# Building a minibinder against a YfiR family protein, edit by edit

The residue that stands out in this site is a tryptophan, a broad aromatic surface on one of the target's strands. The target is a YfiR family protein from a Campylobacterota bacterium, and the binder is a 66-residue helical minibinder. Structures and binding outcomes alike are a prediction model's output, presumably reasonable guesses, and nothing here was measured.

Target sequence: MRKILFSLILTVQVLAFDTPTAAKIFNKIFNEMSMQTPIRVYCINAKYQKVIQLAKDLKLEKNVTFADIVLVDALSEIPKGKHPIIFTTNLSVFRKNTHAIGAFYWEHGRPKIVFLQSRLQKHNITLSKSFQRYIVKELP

Starting binder sequence: SMSREEIIARVVELGRRIVANPSAEDAAEFRALLAQLSDDEALEAGMDDPHFGEVMHRYFNGAAEQ

Folding the sequences together gives this model.
């Protein structure tokens, strides 16, 4: 039991955040939202700025008024003024902000992708056929 | 050079090994092979395979604790 806990601590040091992996994931997710490439993403989170810059079909947008979508990991990262739709890595943001049309988050060690049907409809976002399975009618 | 099927099989096996016994060598090979996958292949593997998904979970959460 204690040795398993110490092993998990050591694995954190070995398995640092992998920007290329995240770039692949978000590149795929955003491409499935029927947006024109390069997809302009506003993000103030430094870790995810690097992800956006590495993703082949995404472009980091420093001015929110020119962005197609906002990526946030926390409520504090949401722009104060007018902004486009939000995609989030934080389930609490997804639950609390009506502009957060979708989320990528972890539940019981498993990745989850969700999009709220009512918010997709409100913002006229069409997901690809392969992503229809991630549409939910209710907040998770 | 490895086929697409062999790359996917090796990445899945590395996921299992890393979850059981973390090592820098296995993690480096996992990252290198993952870079050879398409974005579609990487997402599907992460969503479908629990060991691959757990390694991804550690990648997304582990670095934030440095």
């Amino acid at each position: 039991m204690r040795k398993i806990l110490f092993s998990l601590i050591l694995t954190v040091q070995v398995l640092a955040f992998d920007t290329p992996t995240a770039a692949k994931i978000f590149n795929k997710i955003f491409n499935e939202m029927s947006m024109q490439t390069p997809i302009r993403v506003y993000c103030i989170n430094a870790k995810y700025q690097k992800v956006i810059q590495l993703a082949k079909d995404l472009k980091l947008e420093k001015n929110v008024t020119f962005a197609d979508i906002v990526l946030v990991d926390a409520l504090s990262e949401i722009p104060k003024g007018k902004h486009p739709i939000i995609f989030t890595t934080n389930l609490s943001v997804f639950r609390k902000n009506t502009h957060a049309i979708g989320a990528f988050y972890w539940e019981h060690g498993r990745p989850k992708i969700v999009f709220l049907q009512s918010r997709l409809q409100k913002h006229n976002i069409t997901l690809s056929k392969s992503f229809q399975r991630y549409i939910v009618k209710e907040l998770p | 050079s490895m086929s697409r099927e062999e790359i996917i099989a090796r990445v899945v096996e590395l996921g299992r090994r890393i979850v059981a016994n973390p090592s820098a060598e296995d993690a480096a090979e996992f990252r290198a092979l993952l870079a050879q996958l398409s974005d579609d292949e990487a997402l599907e593997a992460g969503m479908d395979d629990p060991h691959f998904g757990e390694v991804m979970h550690r990648y997304f959460n582990g670095a934030a604790e440095q």

That tryptophan is W106. In the starting model, the binder's M56, H57 and F60, all on helix 4, packed against it, and F60 also reached the target's F17, A22, F26 and F104. On helix 3, the binder's D39 and D40 faced a basic patch: D39 formed salt bridges with the target's K24 and K56, and D40 with K28. Each round below applied its edits to the running best, which at first was this starting design.

## 1. Y59->M + N61->H

Y59->M + N61->H, compared with the running best, was predicted to enhance affinity for the target, and it became the new running best. Both positions are on helix 4. Y59 had packed on the target's L15 and D18; M59 packed on D18 and T21, with backbone-to-backbone hydrogen bonds to F17 and D18. N61 had made only slight contact with W106, whereas H61 packed against it. An aromatic ring probably suits W106 better than a small amide, but the two edits came together and share the credit.

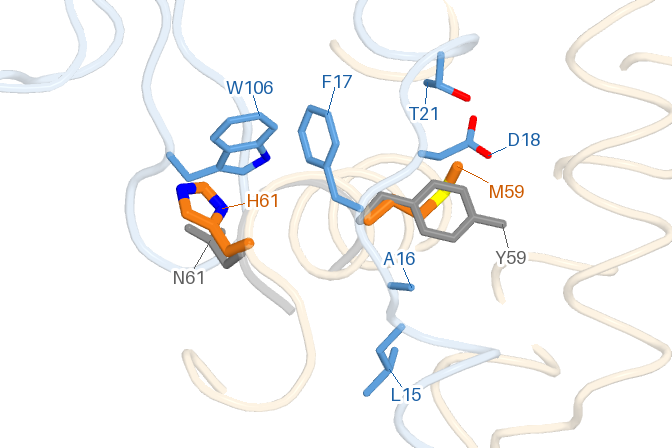
Close-up of the binder edits Y59->M and N61->H, with the old side chains gray, the new ones orange and the target's residues, including L15, D18, T21 and W106, blue. Dashes in these pictures mark polar contacts in a single prediction; the text counts only contacts that most of the models share.

## 2. P50->D + R58->Y + A63->F

The P50->D + R58->Y + A63->F variant was predicted to bind about as strongly, so the running best stayed as it was. On helix 4, D50 kept P50's contact with the target's R110 and added a salt bridge, while Y58 lost most of R58's packing on L15. In the C-terminal loop, F63 packed on the target's V12 and L15, where A63 had made little contact. The new contacts may simply have offset what was lost.

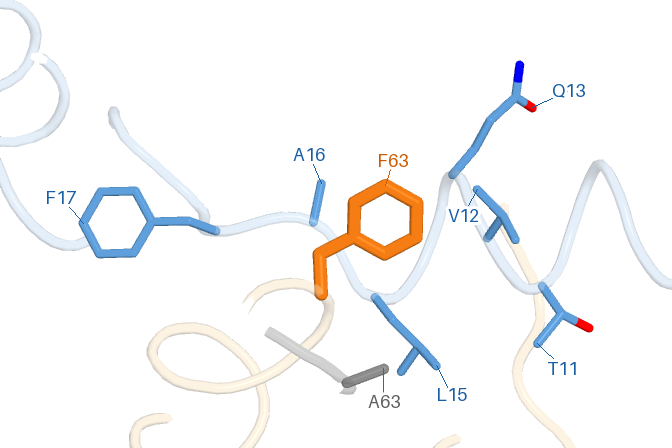
Close-up of the binder edit A63->F, with the target's V12, L15 and neighboring residues.

## 3. D39->I + L43->K + M56->Q

With D39->I + L43->K + M56->Q, binding was expected to deteriorate severely versus the running best, and the edits were dropped. D39 had paired with the target's K24 and hydrogen-bonded to N27. L43, also on helix 3, had packed on I25, K28, I113 and F131, and M56 on I25. The model could not place this variant reliably, so there are no new contacts to read. The edits removed a negative charge facing lysines and put polar groups at two greasy positions, a plausible reason for the loss, though no single edit can be blamed.

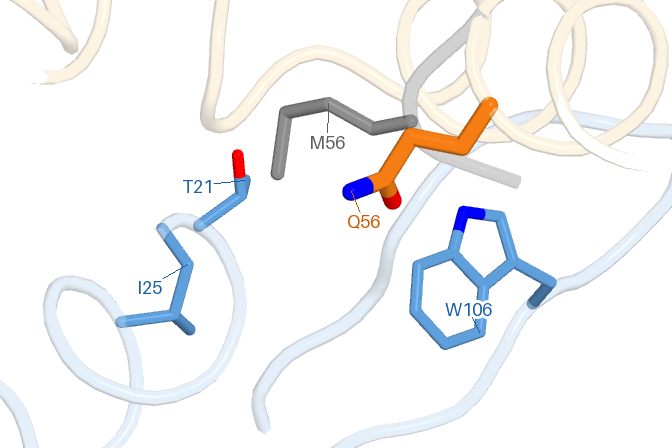
Close-up of the binder edit M56->Q, the variant laid onto the earlier design's pose, with the target's T21, I25 and W106.

## 4. A42->I + L43->F + A63->P

What A42->I + L43->F + A63->P produced, where the target is concerned, was much tighter predicted binding, and all three edits were carried forward. On helix 3, I42 packed on the target's K24 and I25, which A42 had hardly met. F43 gave up I25 and I113 but kept K28 and F131 and added I29 and Y134. In the loop, P63 packed on A16 and made a backbone-to-backbone hydrogen bond with F17. The larger greasy side chains probably filled the surface better, even though D39's salt bridge with K24 disappeared. The three contributions cannot be separated.

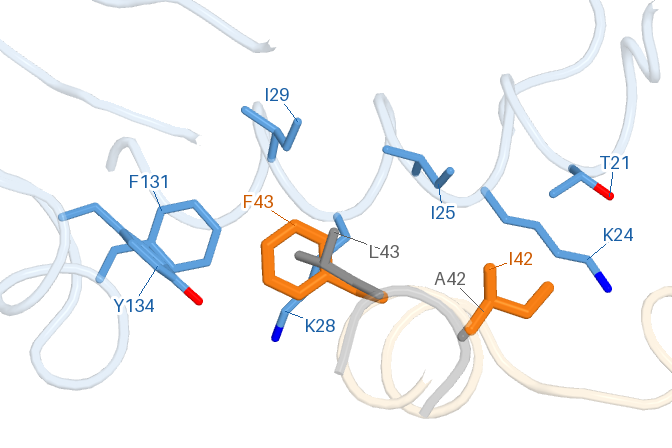
Close-up of the binder edits L43->F and A42->I, with the target's K24, I25, K28, I29, F131 and Y134.

## 5. L34->N

L34->N, compared with the running best, was predicted to enhance affinity for the target, and it was kept. On helix 2, L34 had packed on the target's T21 and made a backbone hydrogen bond to K24; N34 was left with only light contact with D18, T21 and K24. Elsewhere, the binder's F43 and M47 both gained packing on I113. The polar side chain may be more at ease beside D18 and K24, but the local contacts alone do not explain the gain.

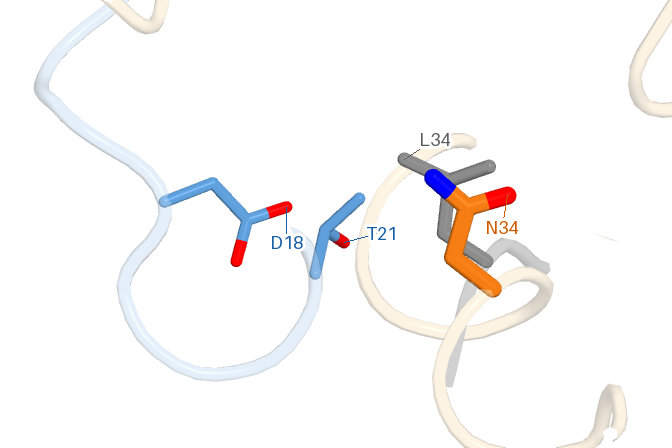
Close-up of the binder edit L34->N, with the target's D18 and T21.

## 6. I42->P

The I42->P variant was predicted to bind far less strongly, and the running best kept I42. That isoleucine had packed on the target's K24 and I25 from within helix 3. With proline there, the model found no dependable placement for the binder. Proline fits poorly inside a helix, which is the likely cause.

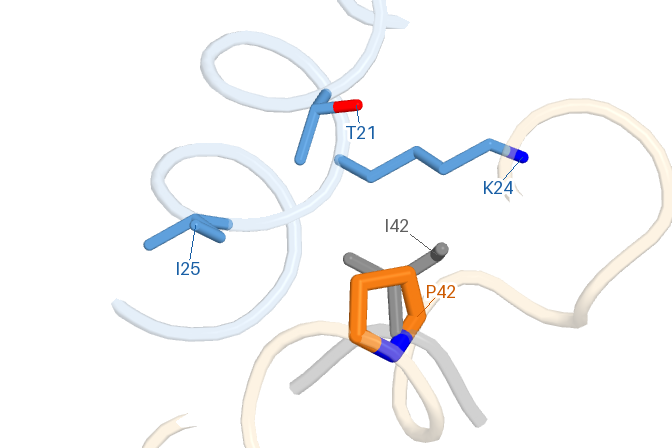
Close-up of the binder edit I42->P, with the target's T21, K24 and I25.

## 7. E65->A

With E65->A, binding was expected to deteriorate severely versus the running best, so E65 stayed. This loop residue near the C-terminus had only grazed the target's A16 and F17, and A65 made no steady contact at all. Other changes accompanied the edit: the binder's R31 lost its packing on D18, and P63 lost its backbone hydrogen bond with F17. Those losses point the same way, but they do not readily account for so large a drop.

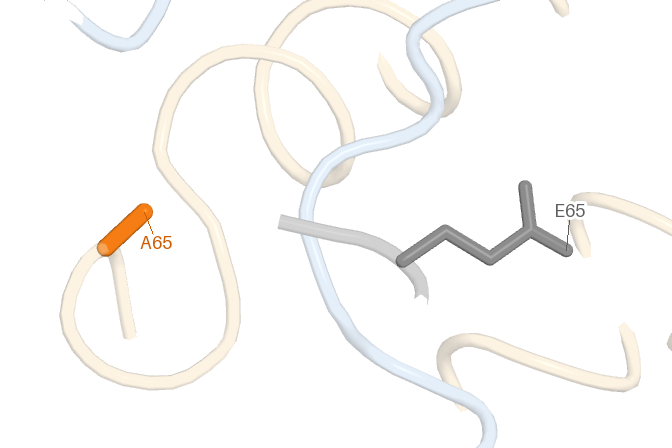
Close-up of the binder edit E65->A, the old binder laid onto the new pose, with no target residue close enough to be drawn.

## 8. G46->L

What G46->L produced, where the target is concerned, was essentially unaltered predicted binding, and the edit was not carried forward. G46, on helix 3, had little contact beyond a touch on the target's P111. L46 packed on I25, F104, W106 and P111. Meanwhile the binder's R31 lost D18, M56 exchanged I25 for T21, and F60 lost its backbone hydrogen bond to K47. The greasy gain was probably offset by these losses.

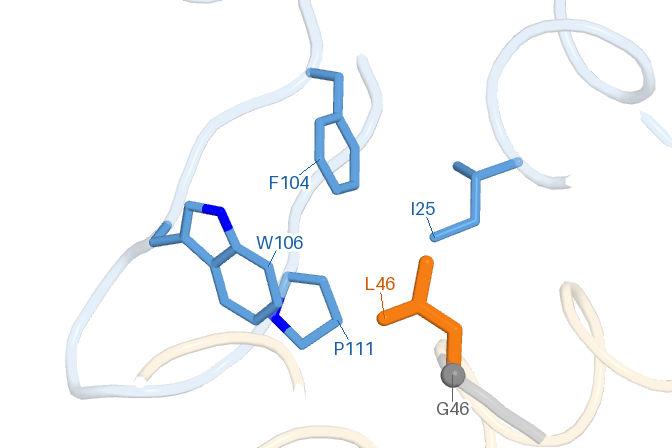
Close-up of the binder edit G46->L, with the target's I25, F104, W106 and P111.

## 9. F60->Y

F60->Y, compared with the running best, was predicted to reduce affinity for the target drastically, and F60 was retained. F60 had packed on the target's F17, A22, F26, F104 and W106. Y60 kept F17, F104 and W106 and gained a hydrogen bond to Y48, but lost A22, F26 and the backbone hydrogen bond to K47. The added hydroxyl is polar and probably sits badly in so greasy a pocket.

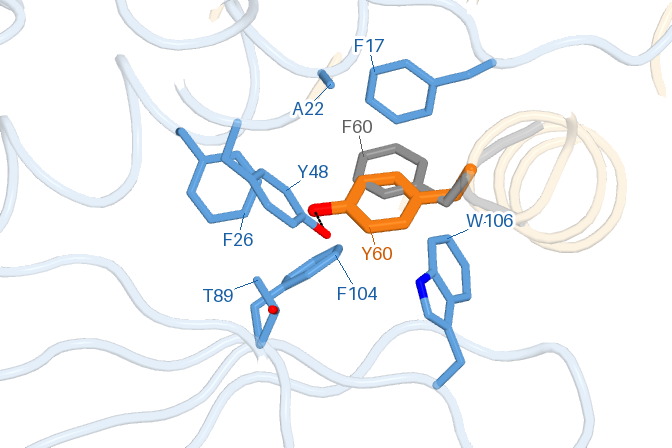
Close-up of the binder edit F60->Y, with the target's F17, A22, F26, Y48, F104 and W106.

## 10. H57->F

The H57->F variant was predicted to bind about as strongly, and the running best kept H57. On helix 4, histidine and phenylalanine packed on the same two target residues, W106 and G109. Both are aromatic, which may be all this position needs.

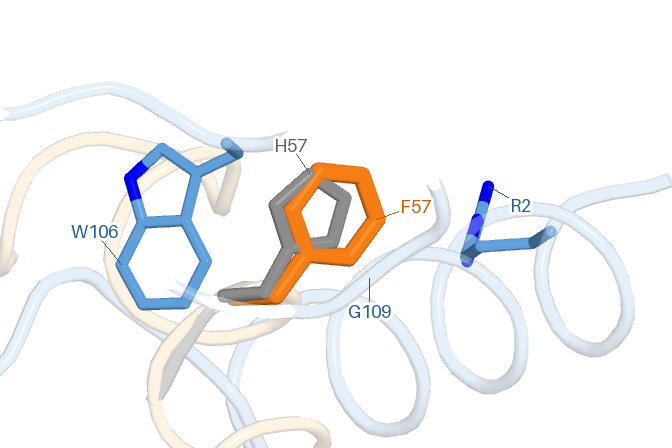
Close-up of the binder edit H57->F, with the target's R2, W106 and G109.

## 11. I42->M + E54->D + P63->N

With I42->M + E54->D + P63->N, binding was expected to deteriorate severely versus the running best, and none of the edits was kept. M42 packed on the target's T21 and K24 but lost I25. D54 made the same slight contact with G109 as E54. N63 packed on L15, giving up A16 and the backbone hydrogen bond with F17. Lost contacts at positions 42 and 63 may have contributed, but the round cannot say which edit did the harm.

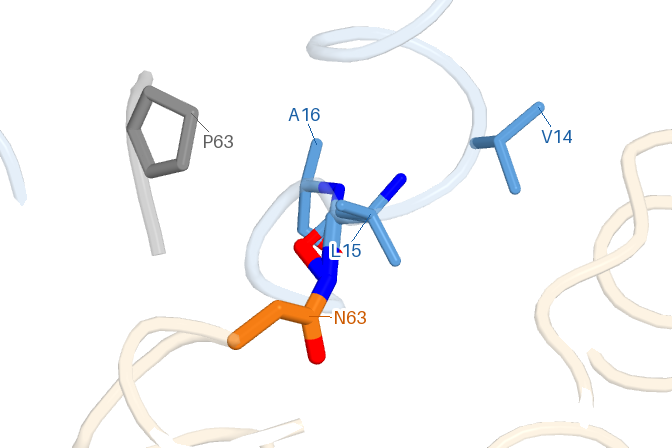
Close-up of the binder edit P63->N, the old binder laid onto the new pose, with the target's V14, L15 and A16.

## 12. A24->G + M59->R

What A24->G + M59->R produced, where the target is concerned, was practically unaltered predicted binding, so the running best stood. A24, on helix 2, had only brushed the target's V14, and G24 lost even that. M59 had packed on L15 and D18; R59 gave up L15 but formed a salt bridge with D18. Opposite charges probably made up for the lost greasy contact.

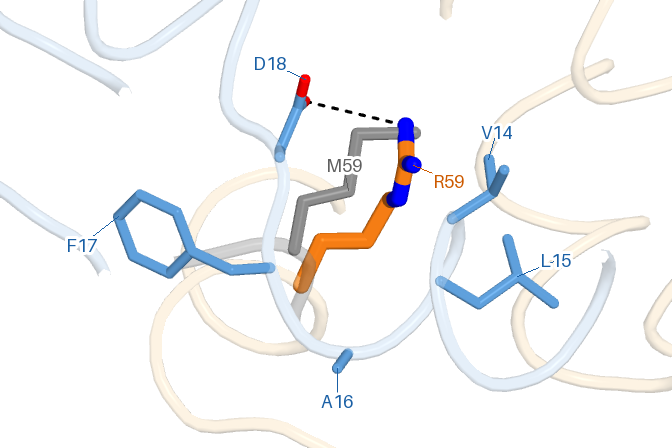
Close-up of the binder edit M59->R, with the target's L15, F17, D18 and neighboring residues.

## 13. N21->E + G46->L

N21->E + G46->L, compared with the running best, was predicted to enhance affinity for the target, and both edits were carried forward. L46 again packed on the target's I25, F104, W106 and P111. Position 21, in a binder loop, had no steady contact with the target before or after. Elsewhere, the binder's D48 gained a salt bridge with R133, and F30 gained packing on L15. Since G46->L alone had made little predicted difference, N21->E or the combination seems to matter, but the contacts do not show how.

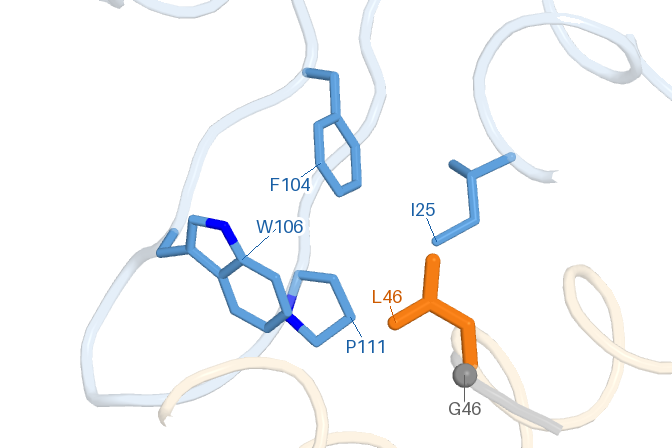
Close-up of the binder edit G46->L, with the target's I25, F104, W106 and P111.

## 14. F60->Y

The F60->Y variant, now tried beside L46, was predicted to bind less strongly, and F60 stayed. F60 had packed on the target's F17, A22, I25, F26, F104 and W106; Y60 held only F17 and W106. This time there was no hydrogen bond to Y48. The polar hydroxyl again seems a poor match for greasy surroundings.

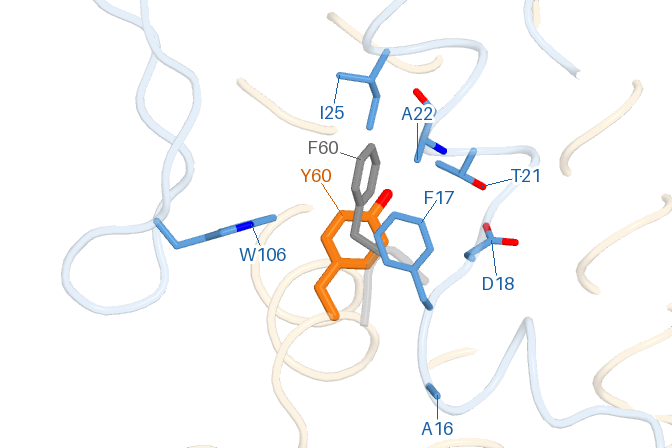
Close-up of the binder edit F60->Y, with the target's F17, A22, I25, W106 and neighboring residues.

## 15. E54->R + A64->G

With E54->R + A64->G, binding was expected to hold roughly steady versus the running best, and neither edit was adopted. R54 touched the target's G109 as lightly as E54 had, and G64 lost A64's slight contact with F17. The binder's R31 gained side-chain hydrogen bonds to the backbone of V14 and A16, while D48 lost its salt bridge with R133. Such gains and losses may have roughly cancelled.

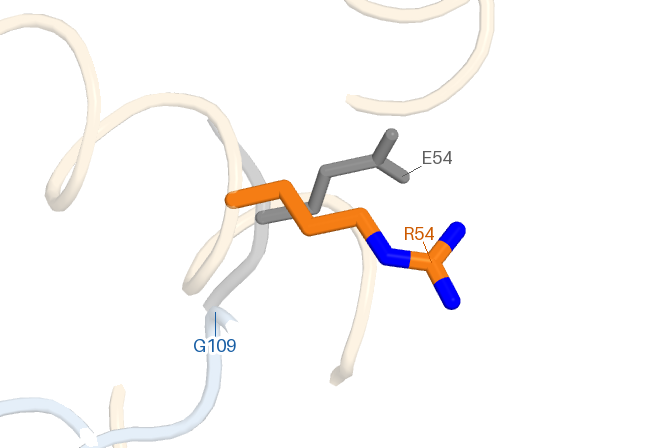
Close-up of the binder edit E54->R, with the target's G109.

## 16. F43->L + R58->M

What F43->L + R58->M produced, where the target is concerned, was much the same predicted binding, and the running best did not change. L43 kept the target's K28, I113 and F131 but lost I29 and Y134. On helix 4, M58 packed on L15, which R58 had hardly touched. That new greasy contact may have compensated for the smaller side chain at position 43.

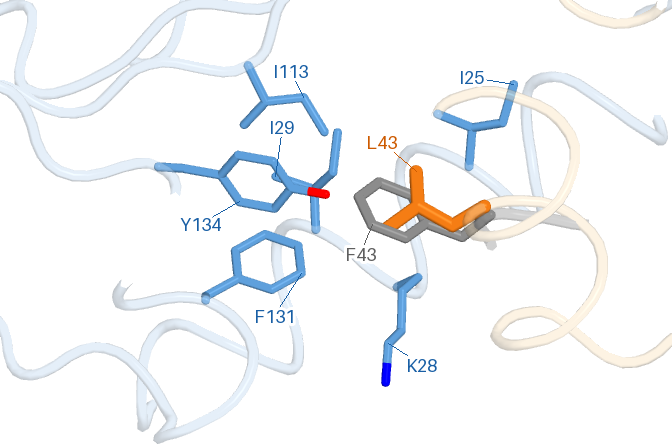
Close-up of the binder edit F43->L, with the target's I25, K28, I29, I113, F131 and Y134.

## The final design

The best design overall was the one from round 13, predicted to bind far more strongly than the starting design.

Final binder sequence: SMSREEIIARVVELGRRIVAEPSAEDAAEFRALNAQLSDDEIFEALMDDPHFGEVMHRMFHGPAEQ

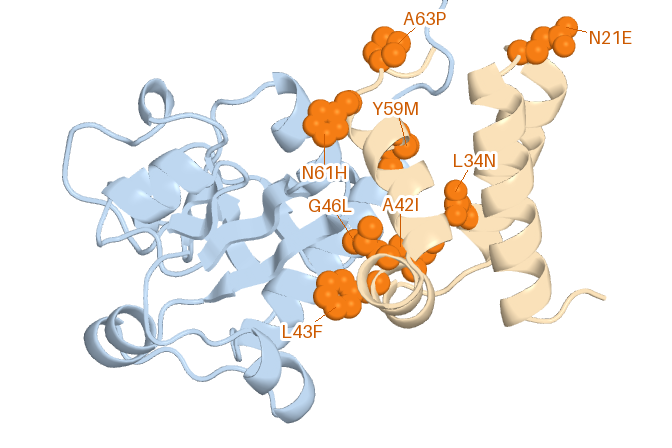
The whole final complex, with the target pale blue, the binder pale orange and the side chains that differ from the start shown as orange spheres.

## What this target wants from a binder

The predictions favor a greasy, partly aromatic face against W106 and its neighbors. The clearest lesson is at binder position 60: keep phenylalanine, because tyrosine was predicted to weaken binding both times it was tried alone. Position 57 appears to accept either histidine or phenylalanine. Leucine at 46 reaches W106 too, but its predicted benefit appeared only alongside N21->E.

On helix 3, position 42 favors isoleucine and should not be proline; methionine is doubtful, having been tested only in a losing group. Position 43 seems to want a greasy side chain, either phenylalanine or leucine, and lysine there appeared only in a group that failed. Acids at 39 and 40 suit the target's lysines by charge, though D40 was never varied and D39 changed only within a group.

Around the target's D18, asparagine was favored over leucine at binder position 34, while 59 tolerated methionine or arginine. In the C-terminal loop, E65 is worth keeping even though its contacts do not explain why. Proline at 63 arrived with a strong group and asparagine with a poor one, so proline is the safer choice, not a proven one.